Side-chain substitutions in a nanobody directed at a Devosiaceae transcriptional regulator

The target was a transcriptional regulator from Devosiaceae, possibly a single domain of it, with the sequence: MTPDFTPPELDQLLHQPTRTRIVAYLAARQEASFSELKRVLQLSDGNLKSHLQKLENAAYLQSHQLGGDGRPQSIYRLSKKGHAALVDYVKQLQVLMPTADLASEQHLSRPLAPKPTN

The starting nanobody, numbered sequentially along the chain, was: EVQLVESGGGLVQPGGSLRLSCAASGRISLTLVAGWYRQAPGKGRELVAGITWRRGITGYADSVKGRFTISRDNAKNTLYLQMNSLRPEDTAVYYCAFEEFIDTEETVSSEYYWGQGTLVTVSS

Co-folded model of the target and the binder:
């Protein structure tokens, strides 16, 4: 019997599919315009704006205007806080997936894989 | 710190074209956005066009859309502004600027570096 396990609390901002996708995309691409995010994630203007505002209010994102009429010309990136929050969120999800440890109590006759192949 | 040297300004007739260049030296690896600003006599400085340094995502003031094109060459650390279909109201001193983001646990801010400006005059 493993020790008592209390599931970790998940980041309420990141535990929402659209916001997870926004933050993950920005982590991978470093920056993106409003128009790019809308196109890639297939979101309406209002839906995307609402999620971006919530992430900005928490200081997970920064935005910068490149000119023109605003939103299509705004560039978004993760702040240091936002990047750290994503890393922590992924770690908390890994804790919820016990099979990710690849521990096998019945495989004493096989070598364990002590290091990830990735 | 970043040092910026602008060139390419001059006198041109309406409808003509000019290409401005801004050579950047020093550390620009932290620069997130570079841009061109202009200041006409008796007016404030306005953003004309911006570009993200890494991915090249661009934005333009409405007054120049379709006529001006911003670009950069990461290998030469150089920012460009191609100005076509010039009008007398485009007459101004043009400045390049590089914006460096400061992102700490306590502070998110920007630091701007400016060139000395290059004059563009559009007149018959």
């Amino acid at each position: 019997m493993t020790p008592d396990f209390t599931p970790p609390e998940l980041d309420q901002l990141l535990h929402q599919p659209t916001r997870t996708r926004i933050v993950a995309y920005l982590a991978a691409r470093q920056e993106a315009s409003f128009s790019e995010l809308k196109r890639v994630l297939q979101l309406s203007d209002g839906n995307l704006k609402s999620h971006l505002q919530k992430l900005e209010n928490a200081a997970y994102l920064q935005s910068h205007q490149l000119g023109g009429d605003g939103r299509p010309q705004s560039i978004y990136r993760l702040s240091k806080k936002g990047h750290a929050a994503l890393v922590d969120y992924v770690k908390q999800l890994q804790v919820l997936m016990p099979t990710a440890d690849l521990a096998s109590e019945q495989h004493l006759s096989r070598p364990l894989a002590p290091k990830p192949t990735n | 710190e970043v040092q910026l040297v602008e060139s390419g300004g001059g006198l041109v007739q309406p409808g003509g074209s000019l290409r401005l260049s801004c050579a950047a030296s020093g550390r620009i690896s932290l620069t997130l956005v570079a841009g061109w600003y202009r200041q006409a006599p008796g007016k404030g400085r306005e953003l004309v066009a911006g570009i993200t340094w890494r991915r090249g995502i661009t934005g333009y003031a409405d007054s120049v859309k379709g006529r001006f094109t911003i670009s950069r060459d990461n290998a030469k650390n150089t920012l460009y502004l191609q100005m076509n279909s010039l009008r007398p109201e485009d007459t101004a001193v043009y400045y390049c600027a590089f914006e460096e983001f400061i992102d700490t646990e306590e502070t998110v801010s920007s630091e701007y570096y400016w060139g000395q400006g290059t004059l563009v005059t559009v007149s018959s």

All structures and binding effects described here were predicted by models, and none was measured in an experiment.

Round 1 placed aspartate at binder position 31 in CDR1, where threonine had made no stable target contact. Predicted affinity was higher, and the variant became the current lead. The backbone of Asp31 formed a hydrogen bond with target Arg77, and the backbone of binder Tyr60 formed one with target Gln73. Binder Phe101 also met target His64, while binder Leu32 loosened against Arg77. A negative charge near the arginine may have helped, although no salt bridge was seen.

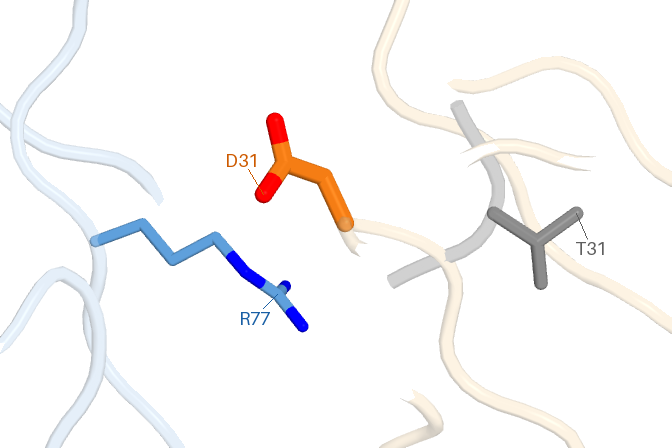
Aspartate (orange) in place of Thr31 (gray) beside target Arg77 (blue), with the old binder laid onto the new pose. Each close-up shows one of several predicted models, with close polar atoms joined by dashes; some don't hold up in repeat predictions, and the text doesn't count them.

Round 2 combined histidine in place of Gly50 in CDR2 with threonine in place of Glu105 in CDR3. Gly50 had shared a backbone hydrogen bond with target Leu66, and Glu105 had no persistent contact. The pair gave a poorer predicted binder and was dropped. His50 hydrogen-bonded to target His64 and lay against Leu66 and Ile75, while Thr105 grazed target Lys81. However, the glycine's bond was lost, as were the contact of binder Thr52 with Leu66 and the backbone bond between binder Tyr60 and target Gly68. The rigid ring may have disturbed this region, but neither substitution was tested alone.

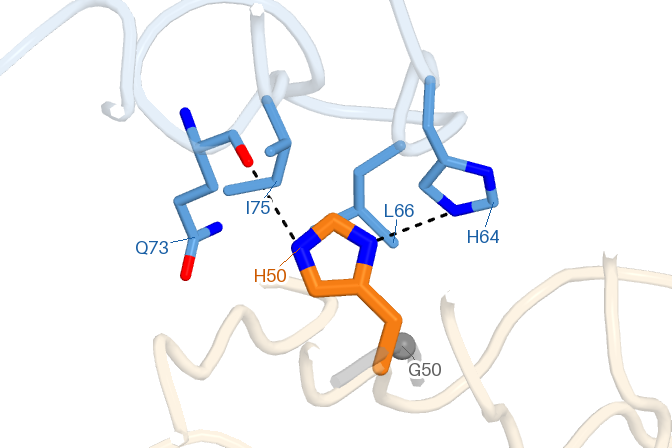
Histidine in place of Gly50, with target His64, Leu66, Gln73 and Ile75.

In round 3, tryptophan was put in place of Val108, a CDR3 residue resting against target Gln62. The substitution was predicted to be neutral and was not kept. Trp108 retained that contact and hydrogen-bonded to the backbone of target Leu61, and binder Asp103 gained a bond to Gln62. The site evidently had room for a large ring but offered no net return for it.

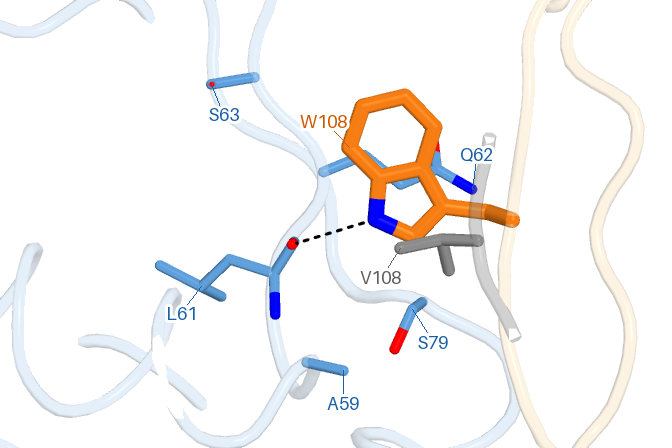
Tryptophan in place of Val108, with target residues including Leu61, Gln62 and Ser63.

Round 4 tested lysine in place of Asp103 in CDR3. The aspartate had contacted target Ser79 and Lys80, with hydrogen bonds to Lys80 involving the backbone of each partner. Predicted affinity was lower, so Asp103 stayed. Lys103 lost these interactions and sat near the positive charge of target Arg77. Repulsion and the missing bonds probably outweighed a new contact between binder Glu105 and Lys80.

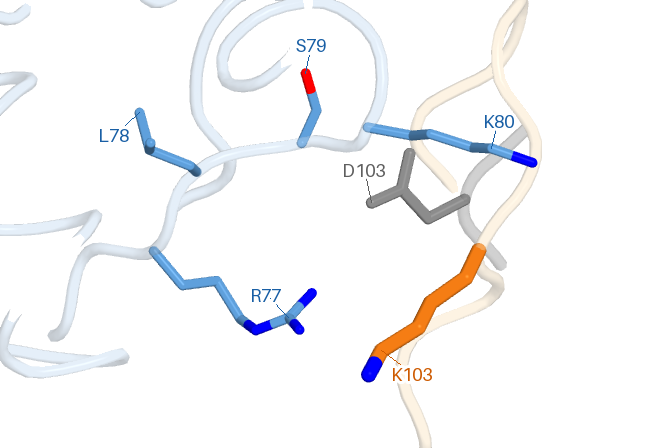
Lysine in place of Asp103, with target Arg77, Leu78, Ser79 and Lys80.

Round 5 introduced asparagine in place of Leu32, a CDR1 residue in only marginal contact with target Arg77. The variant was level with the current lead by the score and was set aside. Asn32 was just as peripheral, which suggested that the hydrophobic leucine had contributed little.

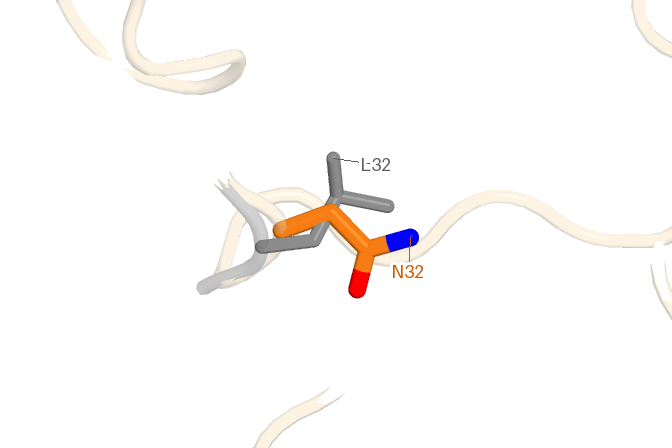
Asparagine in place of Leu32, with no target residue close enough to be drawn.

In round 6, the same lightly engaged Leu32 gave way to glutamate. Predicted affinity was essentially unchanged, and leucine was retained. Glu32 only brushed target Arg77 and formed no salt bridge, so a complementary charge at this position apparently lay too far away to matter.

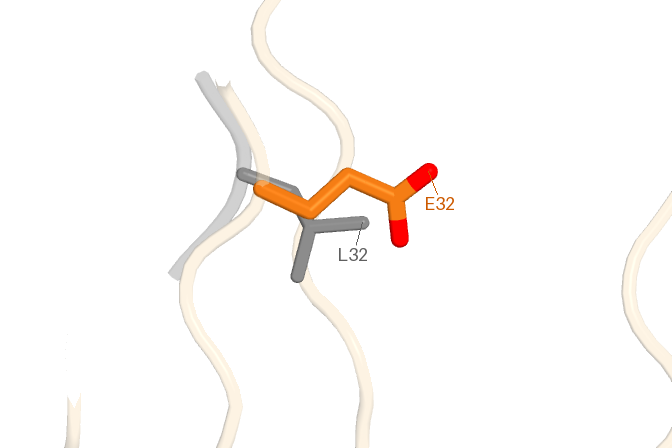
Glutamate in place of Leu32, with no target residue near enough to appear.

Round 7 made two CDR3 substitutions, glycine in place of Phe101 and asparagine in place of Asp103. The phenylalanine had lain against target Gln62, His64 and Arg77, and the aspartate had engaged target Ser79 and Lys80. Together they were predicted to be neutral, and neither was carried forward. Gly101 kept only faint contact with Gln62 and His64. Asn103 stayed against Ser79 and Lys80 but traded the Lys80 hydrogen bonds for one to Gln62. Neither the ring nor the charge appeared essential, although opposing effects could have cancelled.

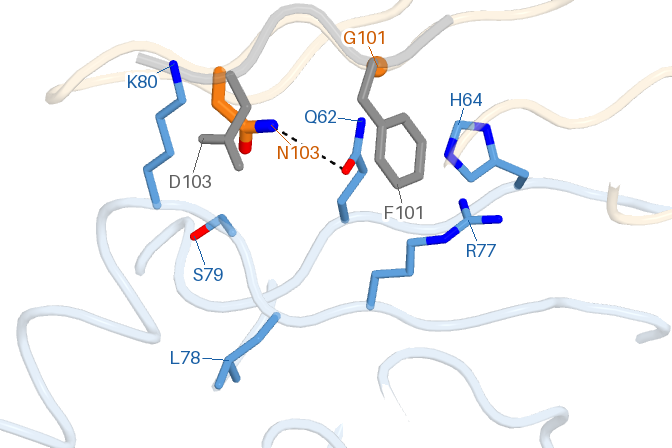
Glycine in place of Phe101 and asparagine in place of Asp103, with target residues including Gln62, His64, Arg77 and Lys80.

Round 8 paired phenylalanine in place of Val33 in CDR1 with glutamate in place of Asp103. Val33 had touched target His64, and Asp103 had bonded to target Lys80. The result was an equivalent predicted binder, and the current lead stood. Glu103 preserved the aspartate's interactions and added a hydrogen bond to target Gln62. Phe33 spread across target His64, Leu66, Ile75 and Arg77, but binder Leu47, Gly50 and Thr52 all lost interactions with Leu66. The large ring may have displaced about as much as it added.

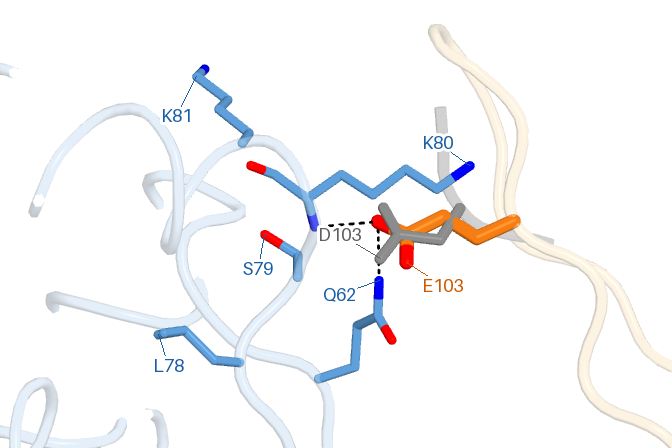
Glutamate in place of Asp103, with target residues including Gln62, Ser79 and Lys80.

Round 9 examined leucine in place of Gly50, whose backbone had bonded to that of target Leu66. This variant was inferior by the score and was discarded. Leu50 contacted target Leu66, Gln73 and Ile75, but the binder shifted on the target. As with histidine, the glycine's bond disappeared along with the contact of binder Thr52 with Leu66 and the bond of binder Tyr60 to target Gly68. Bulk directed toward Ile75 probably pushed these neighbors out of position.

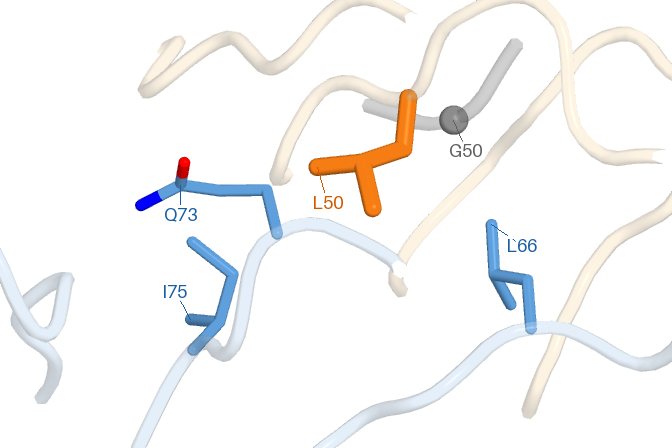
Leucine in place of Gly50, with target Leu66, Gln73 and Ile75.

For round 10, alanine was used in place of Thr58, a CDR2 residue that skimmed target Leu66 and Gln73. Predicted affinity stayed about the same, and threonine remained. Ala58 kept only a slight contact with Leu66, consistent with a position that bore little of the interface.

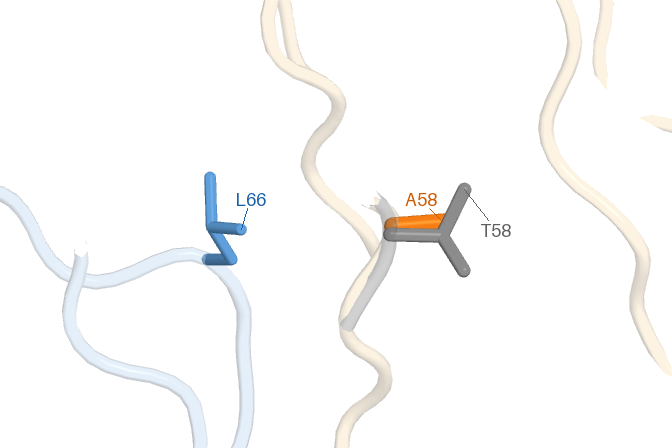
Alanine in place of Thr58, with target Leu66.

Round 11 brought tyrosine in place of Arg55 in CDR2 and leucine in place of Asp103. Arg55 had formed a salt bridge with target Glu36 and hydrogen bonds with target Glu31, while Asp103 had held target Ser79 and Lys80. The combination was predicted to be deleterious and was rejected. Tyr55 bonded to the backbone of target Arg29 and kept part of the Glu31 interaction, but the salt bridge was gone. Leu103, with no polar side-chain group, hardly reached Lys80. Either loss could have explained the result.

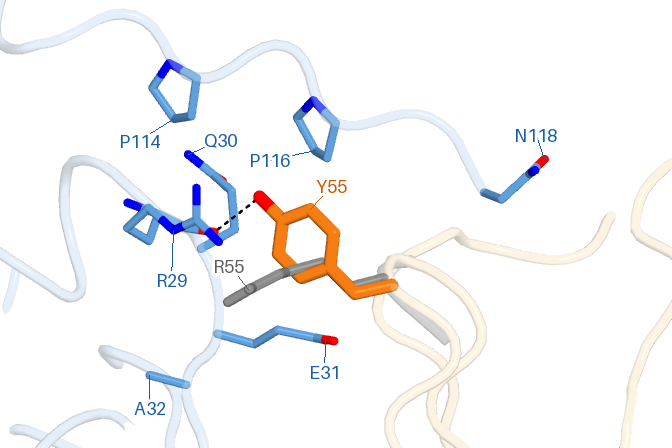
Tyrosine in place of Arg55, with target residues including Arg29, Gln30, Glu31 and Ala32.

Round 12 combined phenylalanine in place of Leu32 with lysine in place of Gly50. Leu32 had grazed target Arg77, and Gly50 had bonded to the backbone of target Leu66. The variant was a better predicted binder and became the current lead with both substitutions. Phe32 remained peripheral, whereas Lys50 lay along Leu66 and hydrogen-bonded to the backbone of target Gln65. Binder Ile57 gained contacts with target Glu31 and Ala32, and binder Asp62 bonded to the backbone of target Asp69. Binder Leu47 lost its contacts with target Leu66 and Gly67, and binder Glu99 its bond to target His64. Unlike histidine and leucine, the flexible lysine left the interactions of binder Thr52 and Tyr60 intact. That made it a plausible source of the gain, though its effect was not separated from that of Phe32.

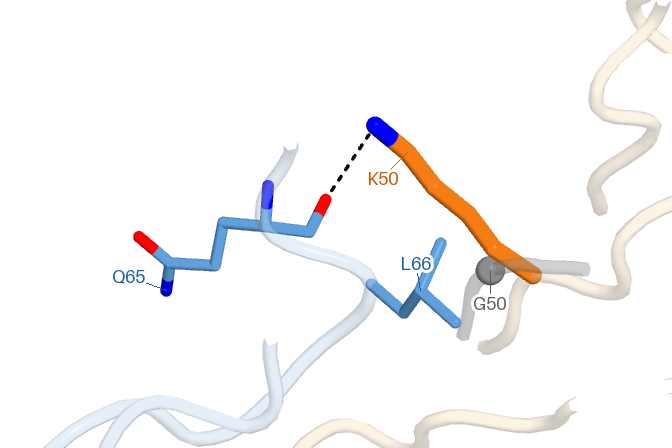
Lysine in place of Gly50, with target Gln65 and Leu66.

In round 13, serine stood in place of Thr52 in CDR2. The threonine had hydrogen-bonded to target Glu31 and nestled against Glu31, Leu66 and Ile75. The two designs were comparable by the score, and threonine was kept. Ser52 preserved the hydrogen bond but not the other contacts, suggesting that the hydroxyl group sufficed and the methyl group added little.

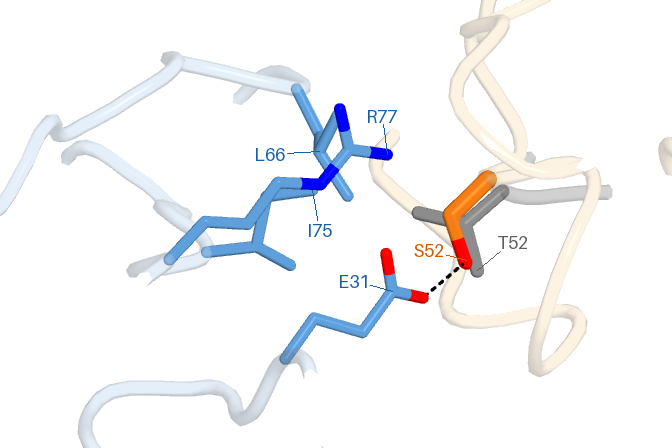
Serine in place of Thr52, with target Glu31, Leu66, Ile75 and Arg77.

Round 14 tried threonine in place of Val108, which rested against target Gln62. This was predicted to be neutral and was not adopted. Thr108, similar in shape but more polar, made the same contact, again indicating a tolerant position. As in round 13, the bond between binder Asp62 and target Asp69 vanished without evident cost.

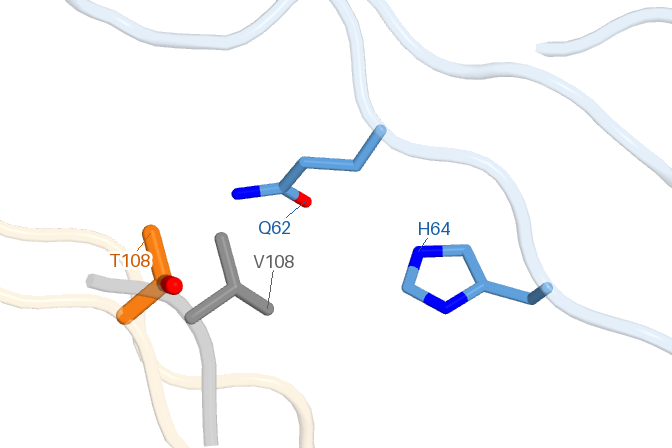
Threonine in place of Val108, with target Gln62 and His64.

Round 15 put isoleucine in place of Val33, which in the current lead only lightly touched target Leu66 and Arg77. The substitution was predicted to be beneficial, and this variant became the current lead. Ile33 sat firmly against target His64, Leu66 and Arg77, with no interactions lost elsewhere. One extra carbon probably filled a gap over these strand residues without the crowding suspected for phenylalanine in an earlier background.

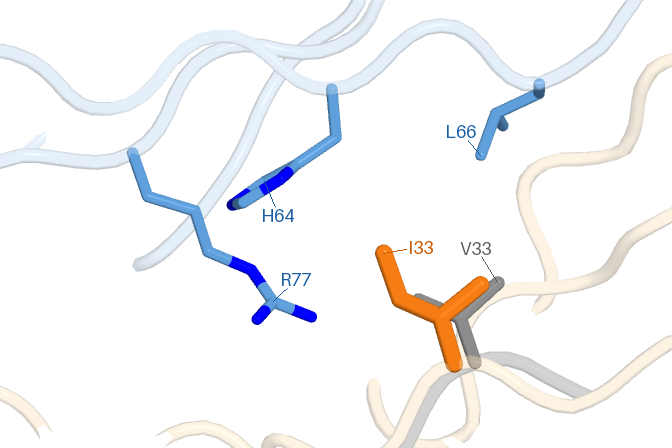
Isoleucine in place of Val33, with target His64, Leu66 and Arg77.

Round 16 tested alanine in place of Ile57, a CDR2 residue spanning target Glu31, Ala32, Leu66 and Ile75. Predicted affinity was lower, and isoleucine was retained. Ala57 scarcely reached Leu66 and Ile75, and binder Arg54 and Arg55 each lost an interaction with Glu31. The larger side chain probably both covered the hydrophobic patch and steadied its own loop.

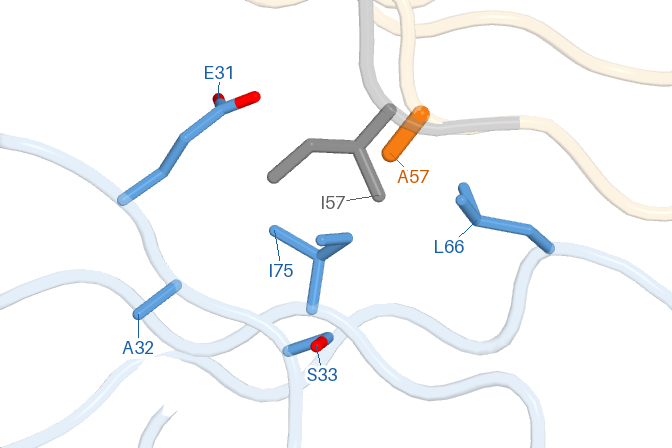
Alanine in place of Ile57, with target residues including Glu31, Ala32, Leu66 and Ile75.

Round 17 introduced isoleucine in place of Asp31, whose backbone had hydrogen-bonded to target Arg77. The variant was a far poorer predicted binder, so aspartate stayed. Ile31 made no lasting target contact. Binder Phe32 and Phe101 settled against Arg77, but binder Tyr60 lost its bond to target Gln73, and binder Arg54 and Ile57 lost contacts with target Glu31 and Ala32, respectively. Because threonine had also lacked the Arg77 and Gln73 bonds, aspartate may have helped to seat the whole binder.

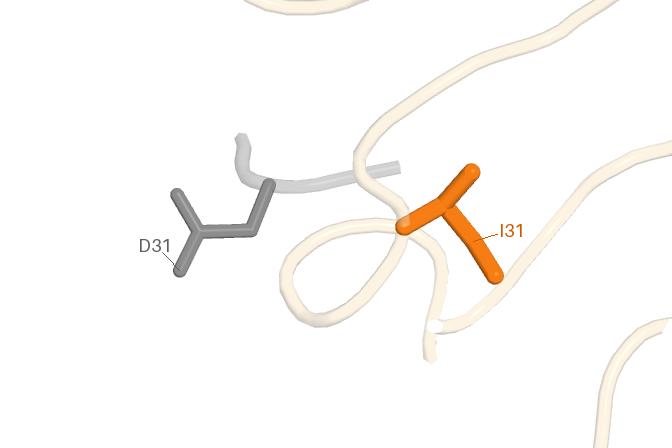
Isoleucine in place of Asp31, with the old binder laid onto the new pose and no target residue close enough to be drawn.

The best design overall came from round 15 and differed from the start by Asp31, Phe32, Ile33 and Lys50. Its interface was modelled with confidence, and its predicted affinity was much higher than that of the starting nanobody. Its sequence was: EVQLVESGGGLVQPGGSLRLSCAASGRISLDFIAGWYRQAPGKGRELVAKITWRRGITGYADSVKGRFTISRDNAKNTLYLQMNSLRPEDTAVYYCAFEEFIDTEETVSSEYYWGQGTLVTVSS

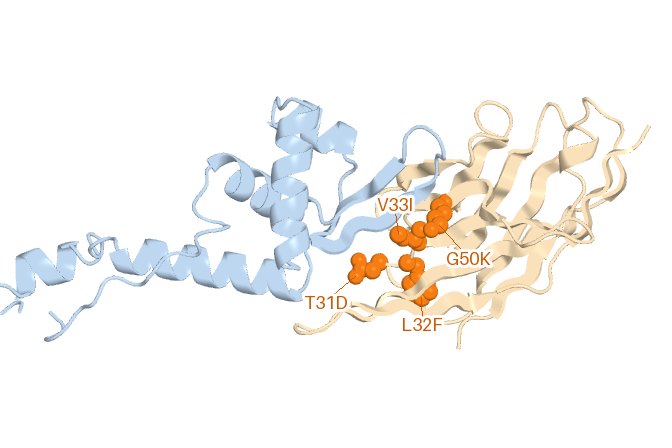
The whole final complex, with the target in pale blue, the binder in pale orange and the side chains that differ from the start as orange spheres.

The predictions favored a binder that covered the target strand residues His64, Leu66, Ile75 and Arg77 with medium-sized hydrophobic side chains, namely isoleucine at binder positions 33 and 57. Around this core, they favored aspartate at binder position 31 near target Arg77, and an acidic or amide side chain at 103 near target Ser79 and Lys80. At binder position 50 they favored a flexible lysine reaching the backbone of target Gln65, seen only together with Phe32. The best design also kept a hydroxyl at binder position 52 for target Glu31, Arg55 for target Glu31 and Glu36, and the backbone bonds of binder Tyr60 to target Gly68 and Gln73. Binder positions 32, 58 and 108 tolerated the changes tried. The predictions argued against isoleucine at 31, leucine at 50, alanine at 57 and a positive charge at 103, and less directly against histidine at 50, tyrosine at 55 and leucine at 103. Added contacts brought no predicted gain when they came at the expense of neighboring interactions around target Leu66 and Gly68.